Biochemist: The target is a DUF4325 domain-containing protein from the Bacteroidota/Chlorobiota group, possibly just one domain of it: MLKLIEKYNTTHLSTRTHAKQVFDDLMSLEPSKQVLDFTGIEFSSRSFMVQLYAMLASQHSQARFSNMNDQVEQMYRLALNAYNKPAAFQVSVDIGNAPRVMVLS

The starting nanobody, numbered sequentially like the target, is: QVQLVESGGGLVQAGDSLTLSCAASGRLLFVYYLGWFRQHPGKEREFVASISYVSEKTYYADSVKGRFTISRDDVKNMVYLQMNSLKPEDTAVYYCAASTRSASPYDPEGYAYWGQGTQVTVSS

Predicted structure:
Amino acid sequence: MLKLIEKYNTTHLSTRTHAKQVFDDLMSLEPSKQVLDFTGIEFSSRSFMVQLYAMLASQHSQARFSNMNDQVEQMYRLALNAYNKPAAFQVSVDIGNAPRVMVLS
Amino acid sequence: QVQLVESGGGLVQAGDSLTLSCAASGRLLFVYYLGWFRQHPGKEREFVASISYVSEKTYYADSVKGRFTISRDDVKNMVYLQMNSLKPEDTAVYYCAASTRSASPYDPEGYAYWGQGTQVTVSS
């Protein structure tokens, strides 16, 4: 189990860089012990949670989250929803011949 | 991609206690709620209790509030339903379920993954 407040001595999780540190530290644990404990964490930014969730989900991680307060849980739900949305833009433009699929940057 | 296996059902007498267990495995990162539903003979599944997977928030049907307690073990990926003061009307097949969407914790249609069910029978 990785106890975030004890490991990082902060109540606020706000950067993509910090999310990558949390990911690396969590992955260093045995899979059966890969639990992130949010006890005492008061705040997560959207960018922190979106980054952390995406890294875990893309690796098919068995990691689990626990003890989130309301604010942190809202960011978790946003991250889950963002990850599960279709990533591709599909724009069918009828320019006389065939539709084109455009990817916007 | 979420697997749920219930255990702990059985035959008990009115007033007894019983603990149901649900072993969860698979892609738990995608889970919003883990919950218990029950199905009386000839009826549709009804909500019993749920817990937010990532927080401590719990939700109960009015009919079980104060008698049943949902809890979890994060390390073992277990969800428990402690059932106290059991009544004959609690007789049902109990199902563990997982929601992977931001939906109501009360609505069985919001739960995409279901266990096989465990029978609880409460005699007079």

Structural biologist: Every structure and binding effect here is computed, not measured.

Biochemist: In the first round, does V31I + Y53N leave the nanobody's predicted binding intact?

Structural biologist: Yes, and it improves it greatly, so both substitutions are kept. In CDR1, V31 only grazes target Y76, whereas I31 makes a backbone hydrogen bond to it. In CDR2, position 53 trades packing against target R64 for a hydrogen bond, and framework D74 gains a salt bridge to that arginine. Better polar pairing may explain the gain, but neither substitution can be credited alone.

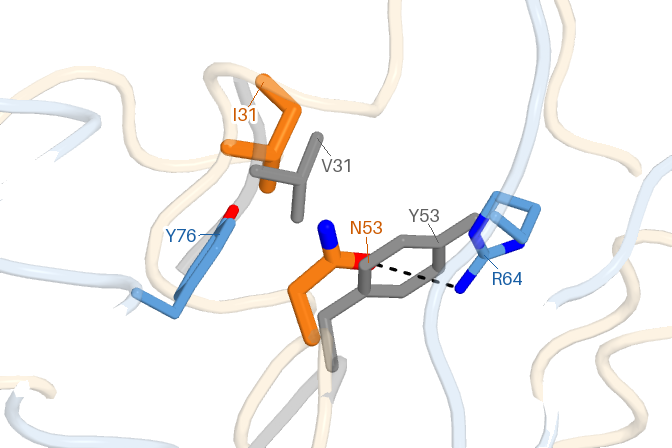
V31I and Y53N near target R64 and Y76, with old side chains gray, new ones orange and target residues blue. The close-ups each come from a single predicted structure, whose polar contacts are dashed; the description keeps to bonds found in a majority of the models.

Biochemist: Suppose someone adds R27V + F30V. Is that a predicted upgrade on the best design so far?

Structural biologist: No, a downgrade. In CDR1, R27 hydrogen-bonds to target H60 and the backbone of A57, which valine's side chain cannot do. F30 rests against target N84, while V30 merely brushes target Y53 and L80. Both valines may be too short.

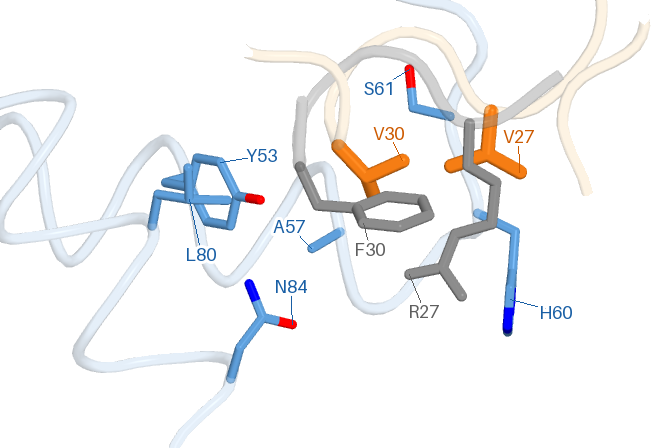
R27V and F30V near target Y53, A57, H60, L80 and N84.

Biochemist: Is the Y32R + S52T variant predicted to be the better binder?

Structural biologist: No, predicted worse. Binder Y32 lies against target R77 and L80 and hydrogen-bonds to N81. Arginine keeps only the R77 contact, putting two positive charges together. In CDR2, T52 loses serine's hydrogen bond to target E73. Either change could hurt.

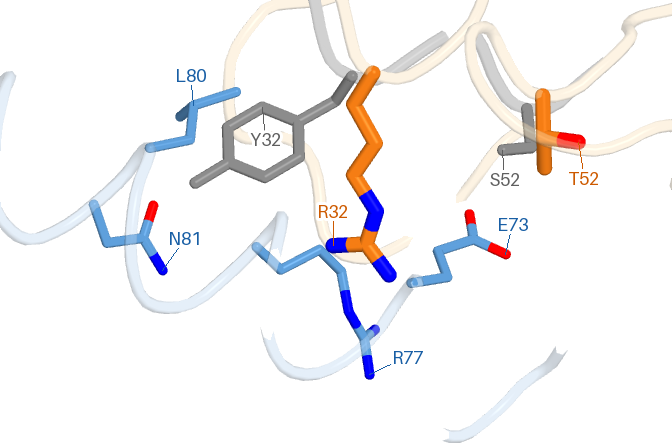
Y32R and S52T near target E73, R77, L80 and N81.

Biochemist: Does F30Y + E56D preserve predicted binding?

Structural biologist: Yes, and it improves it, so both carry forward. The contacts don't really explain why. Y30 only skims target Y53, L80 and N84, and CDR2 position 56 hardly reaches target N67 either way. Binder L29 and N77 gain packing on target R64, but binder N53 loses its hydrogen bond there.

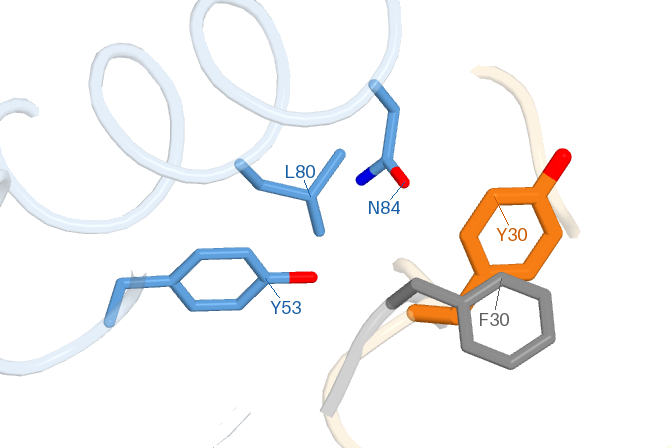
F30Y near target Y53, L80 and N84.

Biochemist: Would Y30N + N53G be an upgrade in the predictions?

Structural biologist: No, a large downgrade. N30 gains a hydrogen bond to target Y53, but binder L29 loses its backbone bond to that residue. Binder N53, which now hydrogen-bonds to target Y76, gives that up as glycine, and the added flexibility may loosen CDR2.

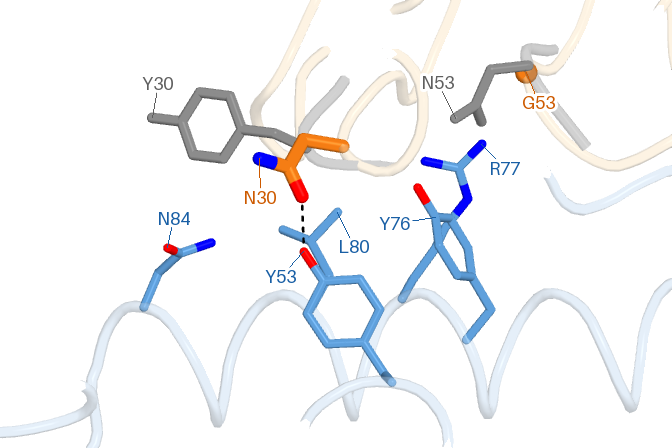
Y30N and N53G near target Y53, Y76, L80 and N84.

Biochemist: Is L29W + S52E predicted to bind better?

Structural biologist: No, far worse, and no reliable complex emerges. In CDR1, L29 nestles among target L56, A63, R64 and F65, where tryptophan may be too bulky. Binder S52 hydrogen-bonds to target E73 and R77, so glutamate would bring a negative charge beside E73. Both explanations are inferences from the earlier structure.

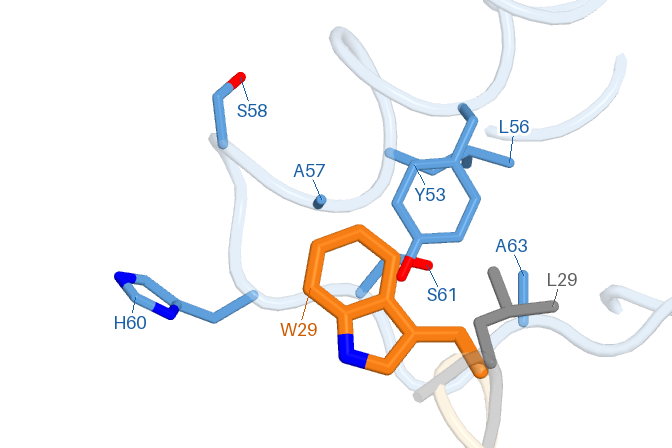
L29W laid onto the earlier design's pose, near target Y53, L56, A57 and A63.

Biochemist: Does predicted binding survive Y30N + S99V?

Structural biologist: It is impaired. N30 hydrogen-bonds to target Y53 and touches L80, while binder L29 shifts from target R64 toward Y53. Position 99, in CDR3, makes no consistent target contact either way. That points tentatively to the lost ring at 30, though an indirect effect of V99 is possible.

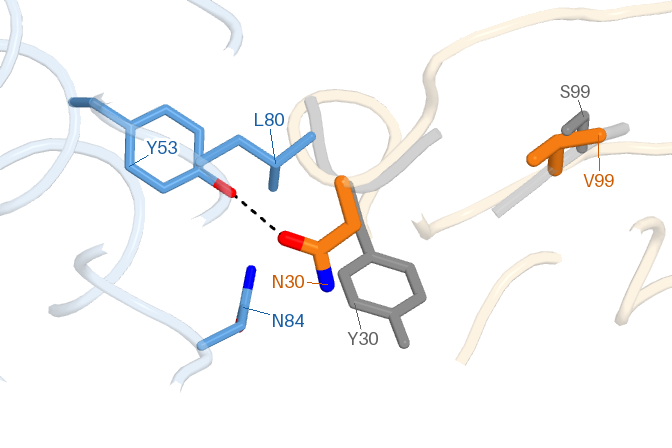
Y30N and S99V, with target Y53, L80 and N84.

Biochemist: Suppose we swap in L29F + N53G. A predicted upgrade?

Structural biologist: No, a steep downgrade. F29 still sits in the hydrophobic patch around target L56 and F65, but loses leucine's backbone hydrogen bonds to target Y53 and Y76. The larger ring may displace the loop. G53 again gives up the bond to target Y76.

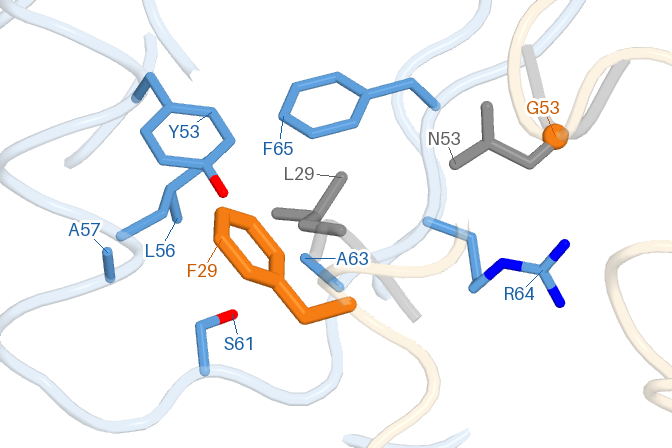
L29F and N53G near target Y53, L56, A57, R64 and F65.

Biochemist: Is Y30F + N53Y, restoring two starting residues, the better predicted binder?

Structural biologist: No, predicted far worse. F30 lies against target Y53, Y83 and N84. Binder Y53 exchanges asparagine's bond to target Y76 for one to the A63 backbone, and leans on R64 as binder L28 and L29 lose contact with it. The ring may crowd them out. The result supports keeping Y30 and N53 without separating their contributions.

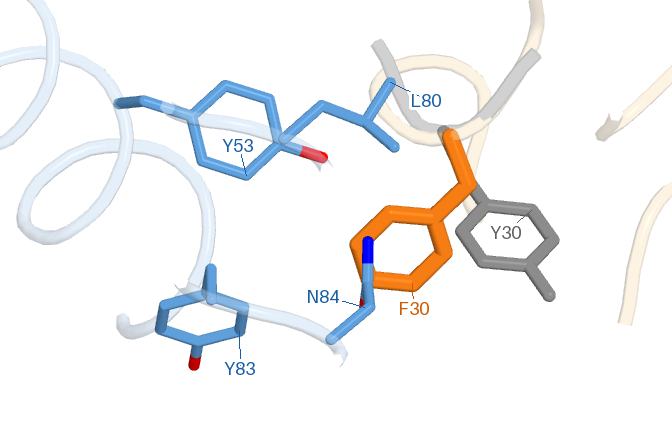
Y30F near target Y53, L80, Y83 and N84.

Biochemist: Does N53G + V54F leave binding intact in the model?

Structural biologist: No, it impairs it severely, leaving no dependable pose. In CDR2, V54 fits against target F65, M68, E73 and Y76 and forms backbone-to-backbone hydrogen bonds with N67 and M68. Phenylalanine could pry those backbones apart, although G53, which removes a hydrogen bond, also appears in other poor variants.

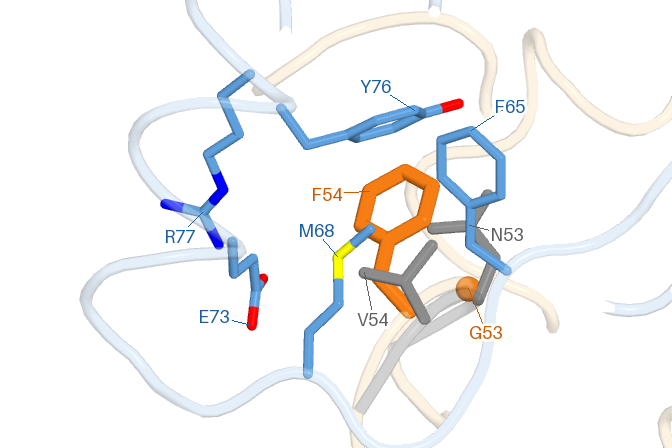
N53G and V54F near target F65, M68, E73 and Y76.

Biochemist: Would L29F + K57R be a predicted step up?

Structural biologist: No, a long step down. F29 again lacks leucine's backbone bonds, and binder I31 loses its own to target Y76. In CDR2, K57 forms salt bridges with target D70 and E73. Arginine keeps only the first and approaches the positive target R77.

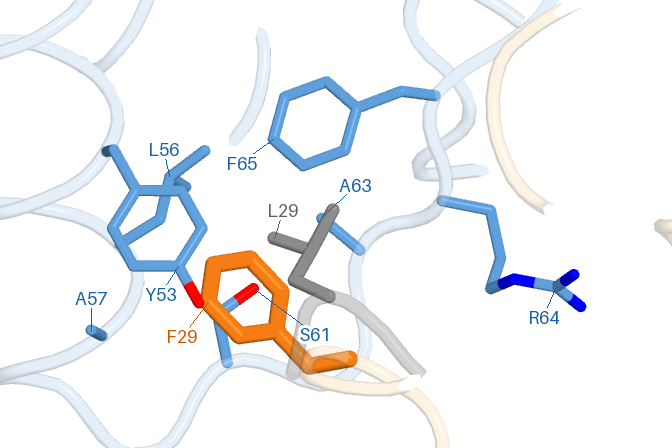
L29F near target Y53, L56, A57 and F65.

Biochemist: Is Y30N + K57R predicted to bind better?

Structural biologist: No, predicted worse. N30 bonds to target Y53, R57 bridges only to target D70, and binder L29 and N77 slip off target R64. The drop is milder than with L29F + K57R, suggesting that position 29 tolerates its change less well than 30.

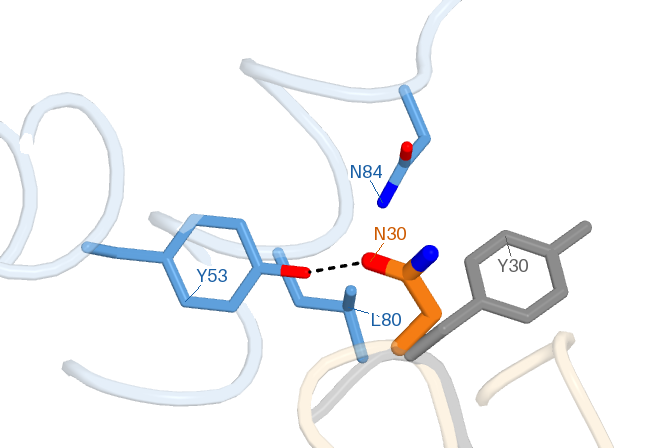
Y30N near target Y53, L80 and N84.

Biochemist: Does R27N + L28R keep predicted binding intact?

Structural biologist: Yes, and it improves it, making this the best design so far. R27 by now scarcely touches target H60, and N27 just brushes target S61 and Q62. R28 lies against target R64 as leucine does, despite the matching charge. Neither explains much, but binder L29 trades target A63 and R64 for Y53, A57 and S61, so it may be better seated.

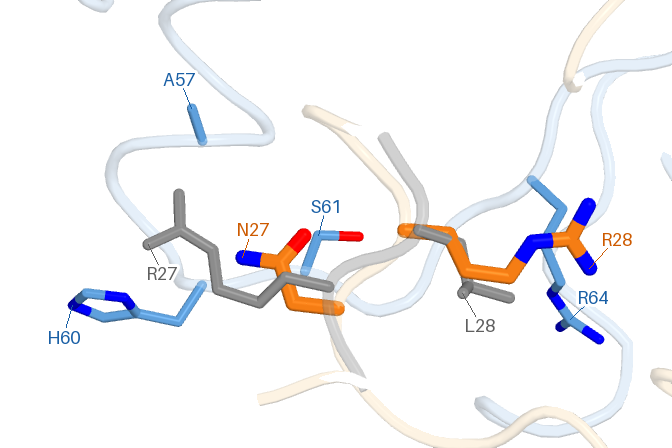
R27N and L28R near target A57, H60, S61 and R64.

Biochemist: Suppose someone tries Y32H + S55R. Is an upgrade expected?

Structural biologist: No, a major downgrade, with no trustworthy pose. Histidine may not span target R77, L80 and N81 as tyrosine does. In CDR2, S55 hydrogen-bonds to target E73. Arginine could in principle pair with that glutamate, but may be too long for the space.

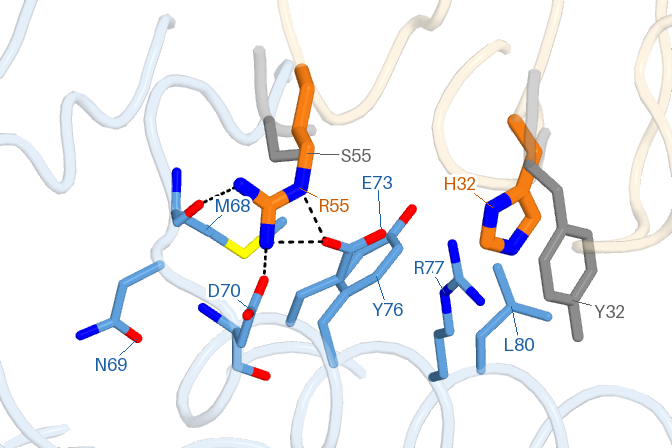
Y32H and S55R near target D70, E73, R77 and L80.

Biochemist: Is N27Q + Y32R the better predicted binder?

Structural biologist: No, predicted far worse, and its placement is uncertain. N27 has little contact to lose, so suspicion falls on R32, which again replaces a well-placed ring with a positive charge near target R77. A contribution from Q27 can't be excluded.

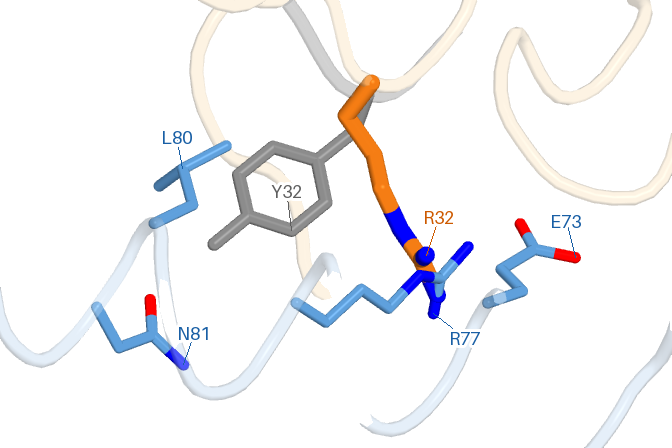
Y32R laid onto the earlier design's pose, near target E73, R77, L80 and N81.

Biochemist: Does L29F + Y32D leave predicted binding intact?

Structural biologist: No, it impairs it badly. D32 makes a salt bridge with target R77 and still touches L80, but loses the hydrogen bond to N81. F29 keeps leucine's side-chain contacts yet again lacks the backbone bonds. Complementary charge evidently isn't enough to offset these losses.

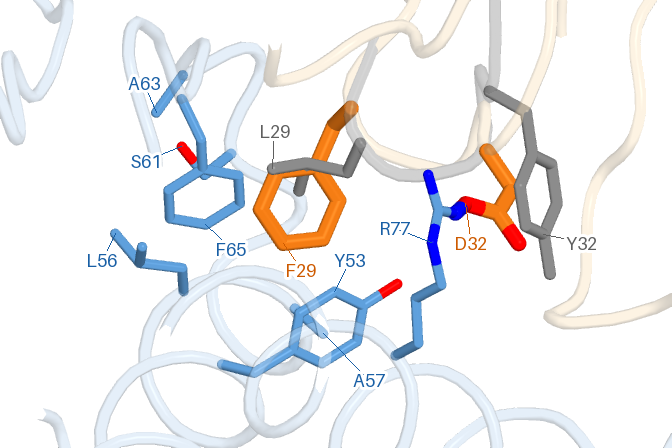
L29F and Y32D near target Y53, L56, F65 and R77.

Biochemist: Would N53F + V54W be a predicted upgrade?

Structural biologist: No, a large downgrade, without a credible complex. Binder N53 now only grazes target F65 and Y76, while V54 retains its close packing and backbone pairing. Two large rings probably overfill this site.

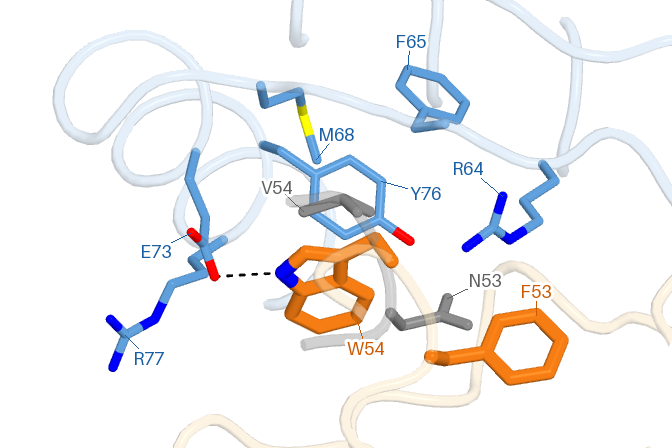
N53F and V54W near target R64, F65, M68, E73 and Y76.

Biochemist: Is Y33F + S55Y predicted to bind better?

Structural biologist: No, far worse, again with no reliable pose. In CDR1, Y33 only brushes target R77, so losing its hydroxyl looks like the smaller change. Tyrosine at 55 puts bulk where serine bonds to target E73, making it the likelier cause, though it isn't tested alone.

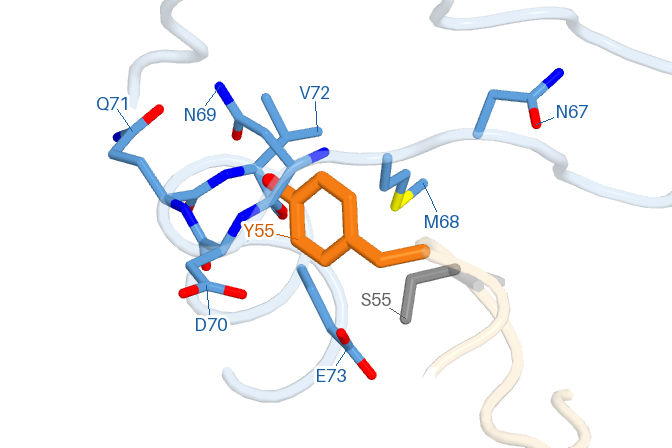
S55Y laid onto the earlier design's pose, near target N67, M68, D70 and E73.

Biochemist: Which design is best overall?

Structural biologist: The one carrying R27N + L28R + F30Y + V31I + Y53N + E56D. It is predicted to bind far better than the start, with a confidently modelled interface: QVQLVESGGGLVQAGDSLTLSCAASGNRLYIYYLGWFRQHPGKEREFVASISNVSDKTYYADSVKGRFTISRDDVKNMVYLQMNSLKPEDTAVYYCAASTRSASPYDPEGYAYWGQGTQVTVSS

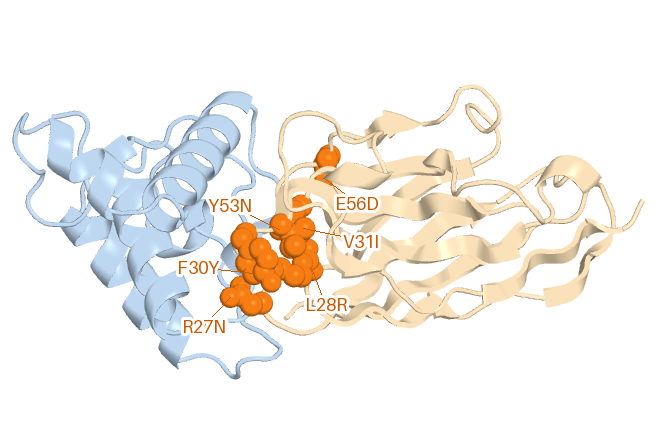
The final complex, with the target pale blue, the binder pale orange and side chains that differ from the start as orange spheres.

Biochemist: So what does this target want from a binder?

Structural biologist: The predictions favor two modestly sized aliphatic anchors. Binder L29 fills the patch formed by target Y53, L56, A57, S61 and F65, with backbone bonds to Y53 and Y76, and binder I31 adds another to Y76. Binder V54 tucks against target F65, M68 and Y76 while pairing with the backbone of N67 and M68.

Around them, the predictions favor tyrosine at binder 32 for target R77, L80 and N81, small serines at 52 and 55 for target E73, and lysine at 57 for target D70. Framework R72 and D74 add hydrogen bonds at target F65 and R64. Tyrosine at 30 and asparagine at 53 are also preferred, though their contacts are light, and changes at 27 and 28 can accompany a gain.

They disfavor aromatic rings at binder 29 and 54, bulk at 52 and 55, glycine or a ring at 53, and replacing Y32, particularly with a positive charge beside target R77. Since every round pairs two substitutions, each single-position preference remains an inference.